# Designing a minibinder against a bacterial DUF4143 domain-containing protein

Target, a DUF4143 domain-containing protein: MGHGILKALQPHLKPGASWEDFCLAQILSICGNRDAYFWGTHSGAELDLLLSHNGRRLGVEFKFTDRPATTKSMRVVQQDLMLDHLYVVHPGEHTFALDTAITAVTLQQLTAILLATN

Starting minibinder: QFPPTRNPYSLMIPIRRAEASDAPSNGGRPWVVEAQIEFRGSDDPEVRREMREYAARIVARFERIAASLP

Predicted complex (target, then binder):
Amino acid sequence: MGHGILKALQPHLKPGASWEDFCLAQILSICGNRDAYFWGTHSGAELDLLLSHNGRRLGVEFKFTDRPATTKSMRVVQQDLMLDHLYVVHPGEHTFALDTAITAVTLQQLTAILLATN
Amino acid sequence: QFPPTRNPYSLMIPIRRAEASDAPSNGGRPWVVEAQIEFRGSDDPEVRREMREYAARIVARFERIAASLP
Repeated sequence: MGHGILKALQPHLKPGASWEDFCLAQILSICGNRDAYFWGTHSGAELDLLLSHNGRRLGVEFKFTDRPATTKSMRVVQQDLMLDHLYVVHPGEHTFALDTAITAVTLQQLTAILLATN
Repeated sequence: QFPPTRNPYSLMIPIRRAEASDAPSNGGRPWVVEAQIEFRGSDDPEVRREMREYAARIVARFERIAASLP
């Protein structure tokens, strides 16, 4: 898909949203028999993916930015879902802590985390 | 069974790989996407309507994603 934006003003072409949906599909393809959930509230807090993994409640967000940061919605999500950890998948190359129990990860690293049993 | 939440105006949408037992009811699709809305502590019909509309938009998104999965 050529990016030459988008002078055509094609509202269905949101590069970040397409990348986020692609990443979500990739994670779902490796979830095996784990149930996966979307969660959202009337007040606008959302989580793209809620998983159980090794007895822990994990949240996954996808952000098309190489400078992810914590948001108010992430804190609401952590509290309301009682998450053990929240992973923010970004297209950058590095894994780093954003805050207590919130980690920016690459798709590759999240895949490795979810495939590591025990 | 949905994980517990603390928010009375939330929705939870399961997405899972279809199993052989799903085939009669899911038309043979490779994934199952269901909309279930959990309301706790509110009778407000406007909130319920808005959450049903929200759920419909999210289900449509995830049905497109599920259709792209192997």

All structures and binding effects here come from computation and have not been measured in experiments.

## Mutant 1

Problem: The starting minibinder is the first template, meaning the best design so far. How do the binder mutations V47S, R61Q and L69F affect it?

Solution: They are predicted to weaken binding. The pose shifts, and all three positions lose steady contact: V47 packed against target H42, R61 formed salt bridges with target D21 and D48, and L69 touched target A25 and L28. Losing charge pairing and packing together may explain the result.

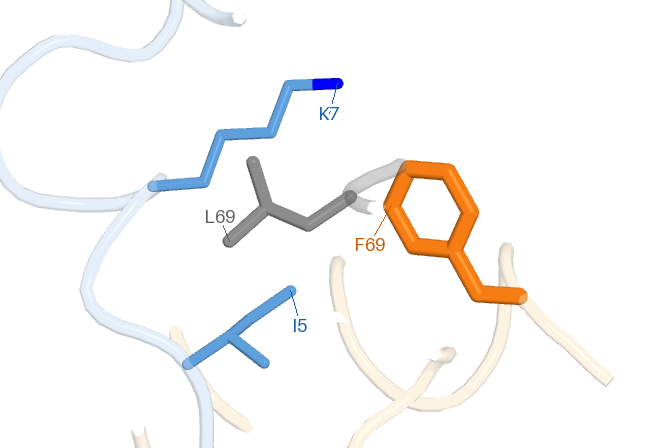
L69F near target I5 and K7, with the old binder laid onto the new pose (old side chain gray, new orange, target residues blue). Each close-up shows one of several predicted models, with close polar atoms joined by dashes; the discussion ignores those that don't recur across predictions.

## Mutant 2

Problem: What happens with I13G, I15D, R61A and L69K?

Solution: The mutant is predicted to bind far worse, with no reliable pose. In the template, strand residues I13 and I15 hydrogen-bond through their backbones to target F38 and A36 and pack against target F38 and L28. Flexible glycine, charges at hydrophobic positions 15 and 69, and the loss of R61's charge could all contribute.

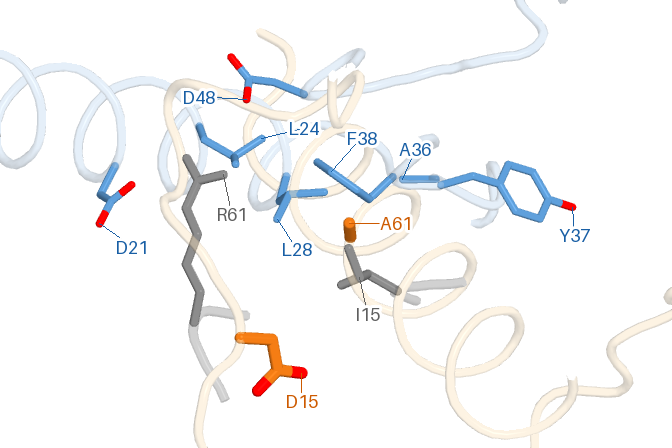
R61A and I15D laid onto the template's pose, near target D21, L24, L28, F38 and D48.

## Mutant 3

Problem: What does L11F do in the binder's first strand?

Solution: It is predicted to strengthen binding and becomes the template. Like leucine, F11 packs against target F38 and forms a backbone hydrogen bond with target G40, but it also packs against G40. The ring probably fills space that glycine leaves open, taking over from binder Y54, which loses its packing on both residues.

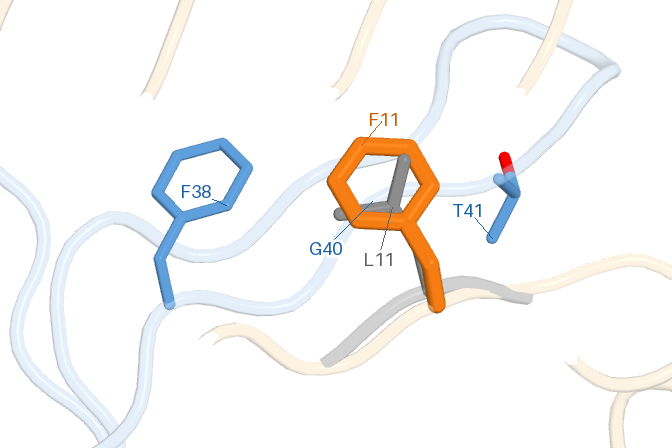
L11F beside target F38, G40 and T41.

## Mutant 4

Problem: How does the new template respond to P4E, R6K and F11D?

Solution: The modelled interface deteriorates sharply, and no dependable pose emerges. Loop residue P4 had rested against target R57 and M82, and R6 against target D80 and M82. Aspartate at 11 would put a charge against target F38, a plausible but unisolated cause.

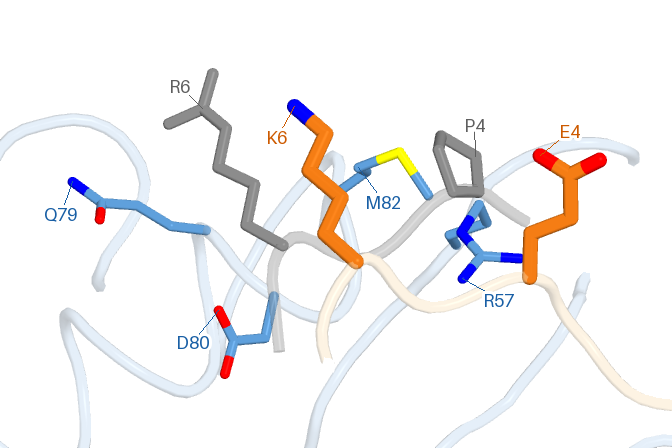
R6K and P4E near target R57, Q79, D80 and M82.

## Mutant 5

Problem: What follows from T5D, P14R and I58T?

Solution: The set is predicted to improve binding and is carried forward. Loop position 5 trades a hydrogen bond to the target D80 backbone for hydrogen bonding and packing with target W39. R14 keeps proline's contact with target Y37 and adds a salt bridge to target D35. T58, in the second helix, still touches target F38. The new polar pairings may help, but cannot be credited separately.

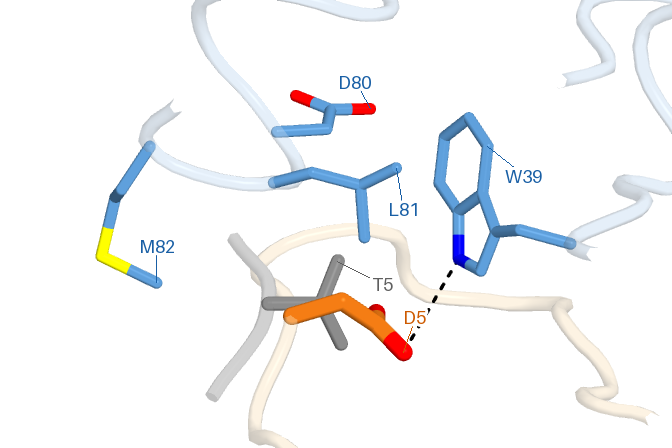
T5D near target W39, D80, L81 and M82.

## Mutant 6

Problem: How does a mutant with R16K, V47R and Y54F compare?

Solution: It is predicted to bind worse. K16 sits closer against target D35, and R47 adds a hydrogen bond to target H42, but binder E50 loses its own. F54 moves from target G40 to F38 and lacks the hydroxyl that bonded to target E46. These losses may outweigh the gains.

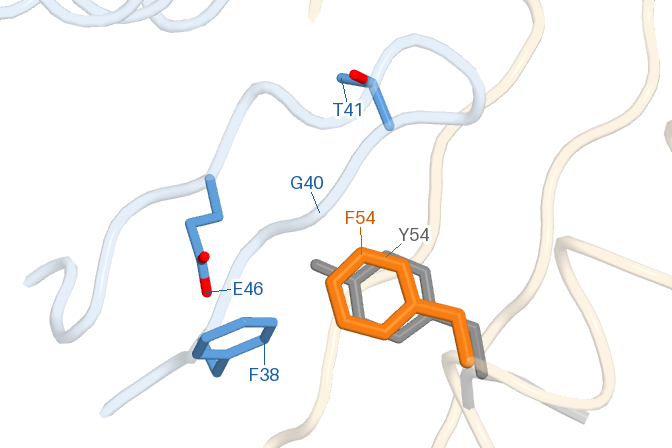
Y54F near target F38, G40, T41 and E46.

## Mutant 7

Problem: What is the effect of Y9N, in the loop before the first strand?

Solution: Predicted binding is about the same, and the template stays. Asparagine loses tyrosine's packing against target H42 but keeps the backbone hydrogen bond, suggesting that the ring is dispensable.

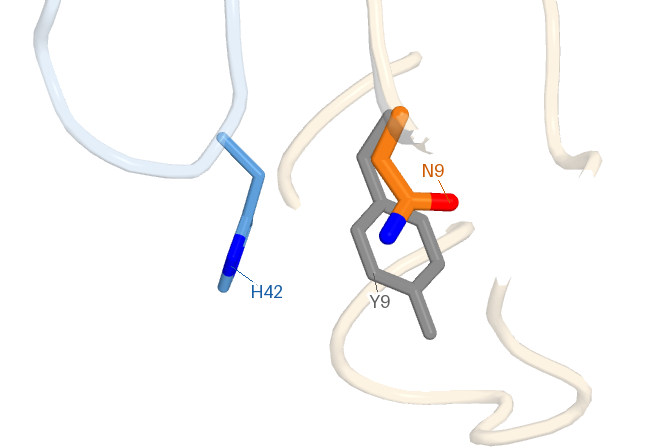
Y9N beside target H42.

## Mutant 8

Problem: What do P3R, I13F, R14A and E50H do together?

Solution: They are predicted to impair binding severely. R3 loses proline's packing against target Y37 and L50, A14 no longer reaches target D35, and H50 only grazes target H42. F13 keeps its contacts with target F38. Binder Q1, P4 and R6 all lose backbone hydrogen bonds, suggesting that the N-terminal loop comes loose.

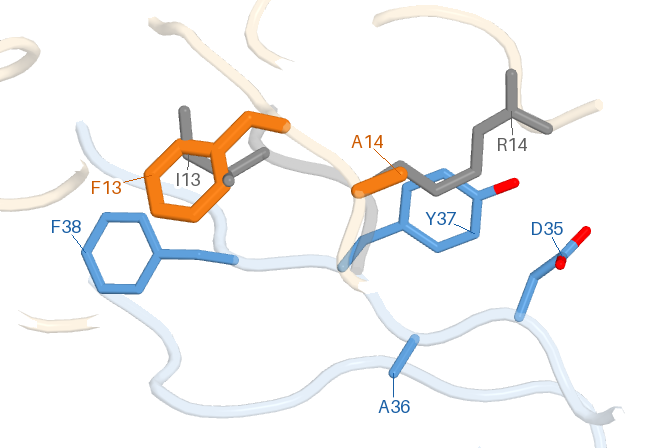
I13F and R14A near target D35, A36, Y37 and F38.

## Mutant 9

Problem: How do P4D, I15K and Y54R fare?

Solution: The mutant is predicted to bind much worse. K15 adds a hydrogen bond to the target G32 backbone, and R54 forms a salt bridge with target E46. However, D4 loses proline's hold on target R57 and M82, and binder P3 leaves target Y37 and L50. The new polar contacts apparently cannot offset a dislodged loop.

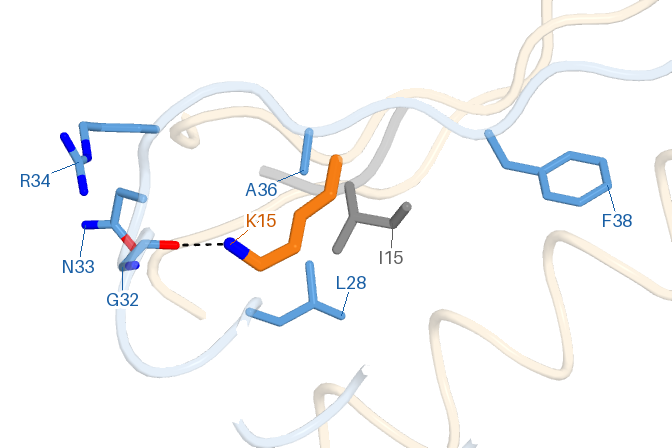
I15K near target L28, G32, N33 and A36.

## Mutant 10

Problem: What happens with M51A in the second helix?

Solution: This mutation is predicted to weaken binding. Methionine packed against target T41 and H42, which alanine seems too short to reach. The N-terminal loop also rearranges, with binder residues 1 to 3 leaving target Y37.

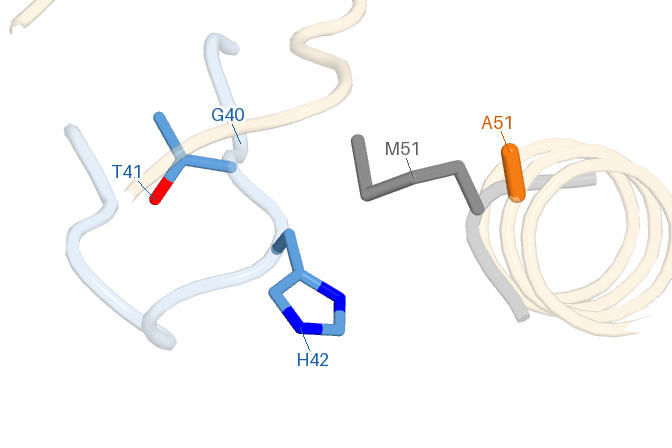
M51A near target G40, T41 and H42.

## Mutant 11

Problem: What is the result of P3A, D5Y, Y9W and R16K?

Solution: The modelled interface deteriorates greatly. A3 leaves target Y37 and L50, Y5 loses target W39, and W9 keeps only its backbone bond to target H42. K16, like arginine, hardly touches target D35. Backbone bonds from binder Q1, P4 and R6 disappear, again pointing to a loosened loop.

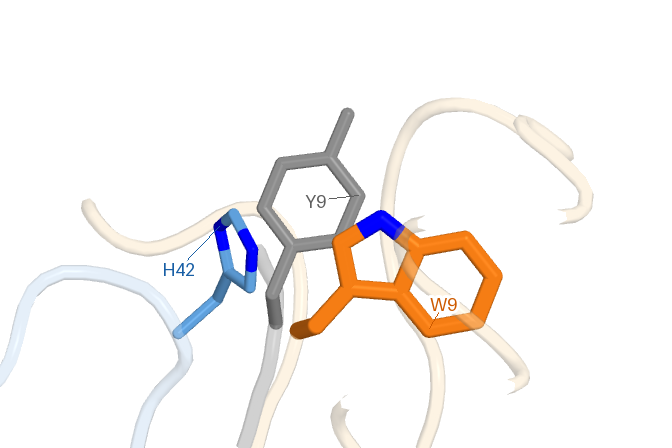
Y9W beside target H42.

## Mutant 12

Problem: What does L69I do near the binder's C-terminus?

Solution: It is predicted to impair binding. Isoleucine keeps leucine's packing against target A25 and L28 and adds S29, so local contacts do not explain the decline. Farther away, binder Q1 and P4 lose hydrogen bonds to target Y37 and R57.

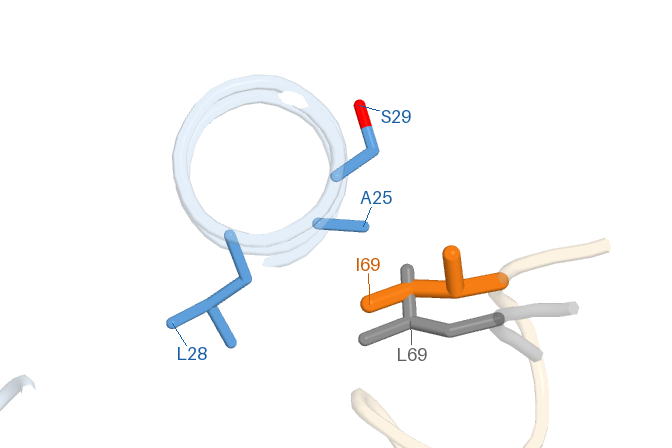
L69I beside target A25, L28 and S29.

## Mutant 13

Problem: How do F2W, Y9F, V47E and M51L change things?

Solution: The mutant is predicted to bind better and becomes the template. Each position keeps its target partners: W2 touches Y37, F9 and E47 touch H42, and L51 touches T41 and H42. Binder P4, D5 and N7 gain packing against target R57, L81 and D80, respectively, while R14 loses its salt bridge. A better-seated loop may be responsible, though no mutation is isolated.

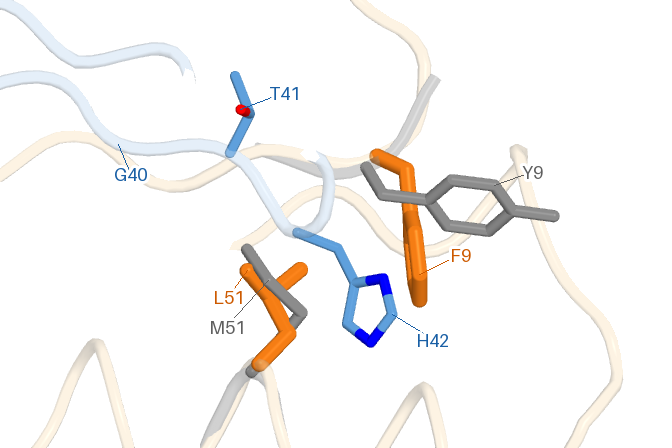
Y9F and M51L near target G40, T41 and H42.

## Mutant 14

Problem: What does L69V do to this template?

Solution: Predicted binding barely changes, so leucine stays. Valine keeps contact with target A25 and L28 and adds S29. Isoleucine did likewise in the previous template, so these contacts do not explain their different outcomes.

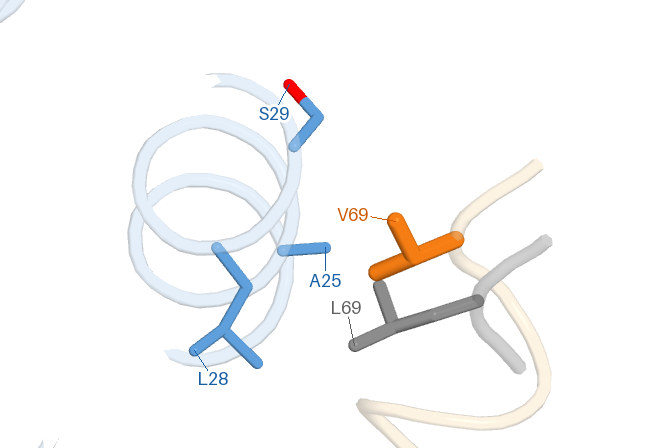
L69V beside target A25, L28 and S29.

## Mutant 15

Problem: What is the effect of E50V in the second helix?

Solution: The modelled interface is about as good as before, and the template stands. Valine gives up glutamate's hydrogen bond to target H42 and only brushes it, suggesting that this bond contributes little.

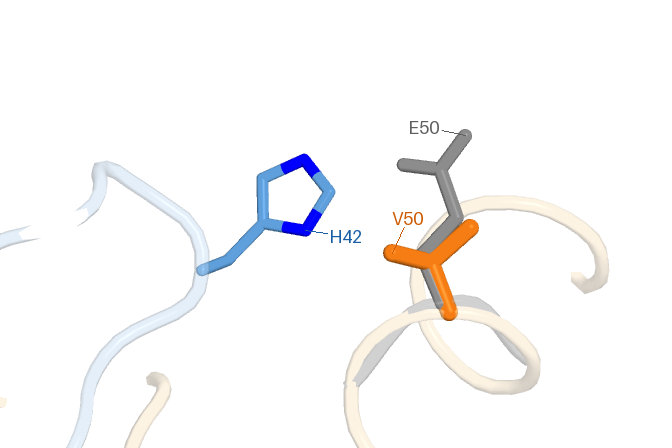
E50V near target H42.

## Mutant 16

Problem: How does L69M compare with the template?

Solution: It is predicted to bind about equally well and is not kept. Methionine covers target A25 and L28, as leucine does, and also reaches S29, without evident benefit.

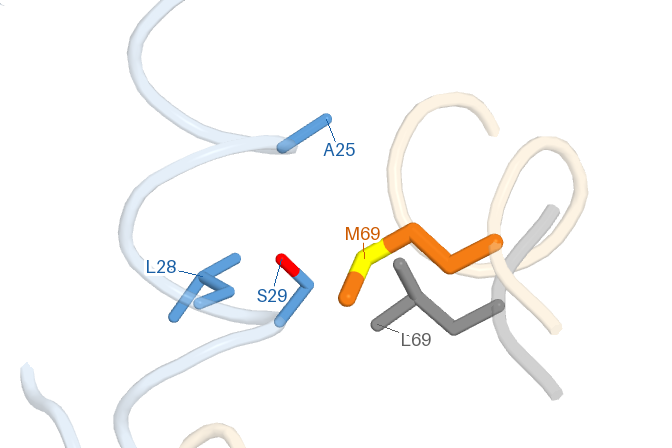
L69M beside target A25, L28 and S29.

## Mutant 17

Problem: What happens with R14H in the first strand?

Solution: Predicted binding is essentially unchanged, so arginine remains. Histidine keeps the packing against target D35 and Y37 and adds a hydrogen bond to D35. A full positive charge seems unnecessary in this template.

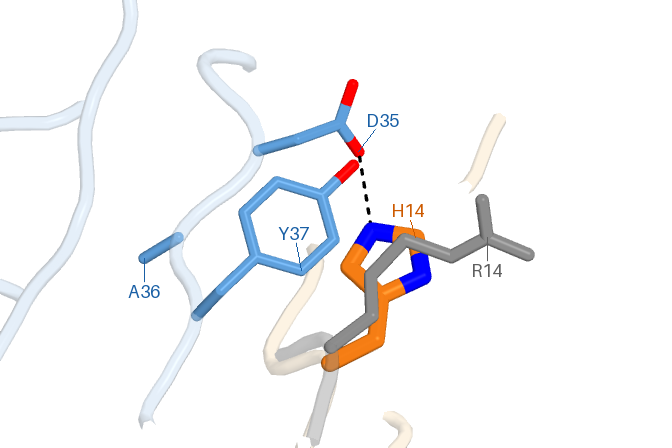
R14H beside target D35, A36 and Y37.

## The best design

Mutant 13 is the best overall and is predicted to bind far better than the start, with a confidently modelled interface. It carries F2W, T5D, Y9F, L11F, P14R, V47E, I58T and M51L.

Final sequence: QWPPDRNPFSFMIRIRRAEASDAPSNGGRPWVVEAQIEFRGSDDPEERRELREYAARTVARFERIAASLP

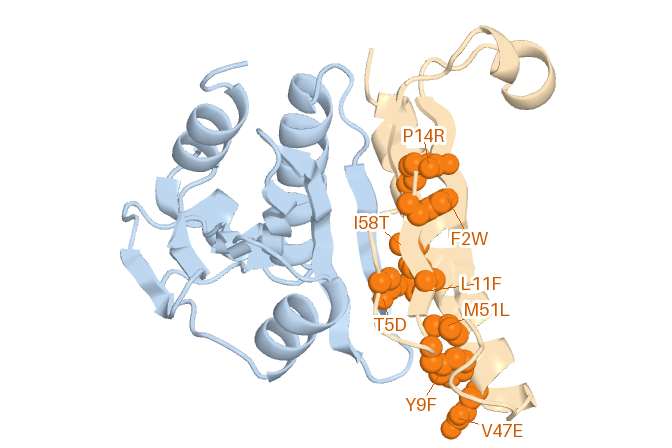
The final complex, with the target pale blue, the binder pale orange and side chains that differ from the start as orange spheres.

## What this target wants from a binder

The predictions favor a binder strand whose backbone pairs with target A36, F38 and G40 through positions 15, 13 and 11. Its side chains there are hydrophobic, and phenylalanine at 11 is the only gain traced to a single mutation. Position 14 takes arginine or histidine beside target D35.

They also favor an N-terminal loop seated along target Y37, W39, R57 and D80 to M82. The best design has an aromatic residue at 2, prolines at 3 and 4, and aspartate at 5.

In the second helix, position 51 appears to need a sizeable hydrophobic side chain against target T41 and H42. The best design also keeps Y54 bonded to target E46, R61 paired with target E20 and D21, and hydrophobic F62, I65 and L69 over the target helix spanning L24 to L28. Position 9 tolerates asparagine, 50 tolerates valine, and 69 tolerates valine or methionine.

The models disfavor alanine at 51 and, in the template tested, isoleucine at 69. Replacing either loop proline, removing R61, or putting charges at 11 or 15 also looks risky, although those mutations appear only in combinations.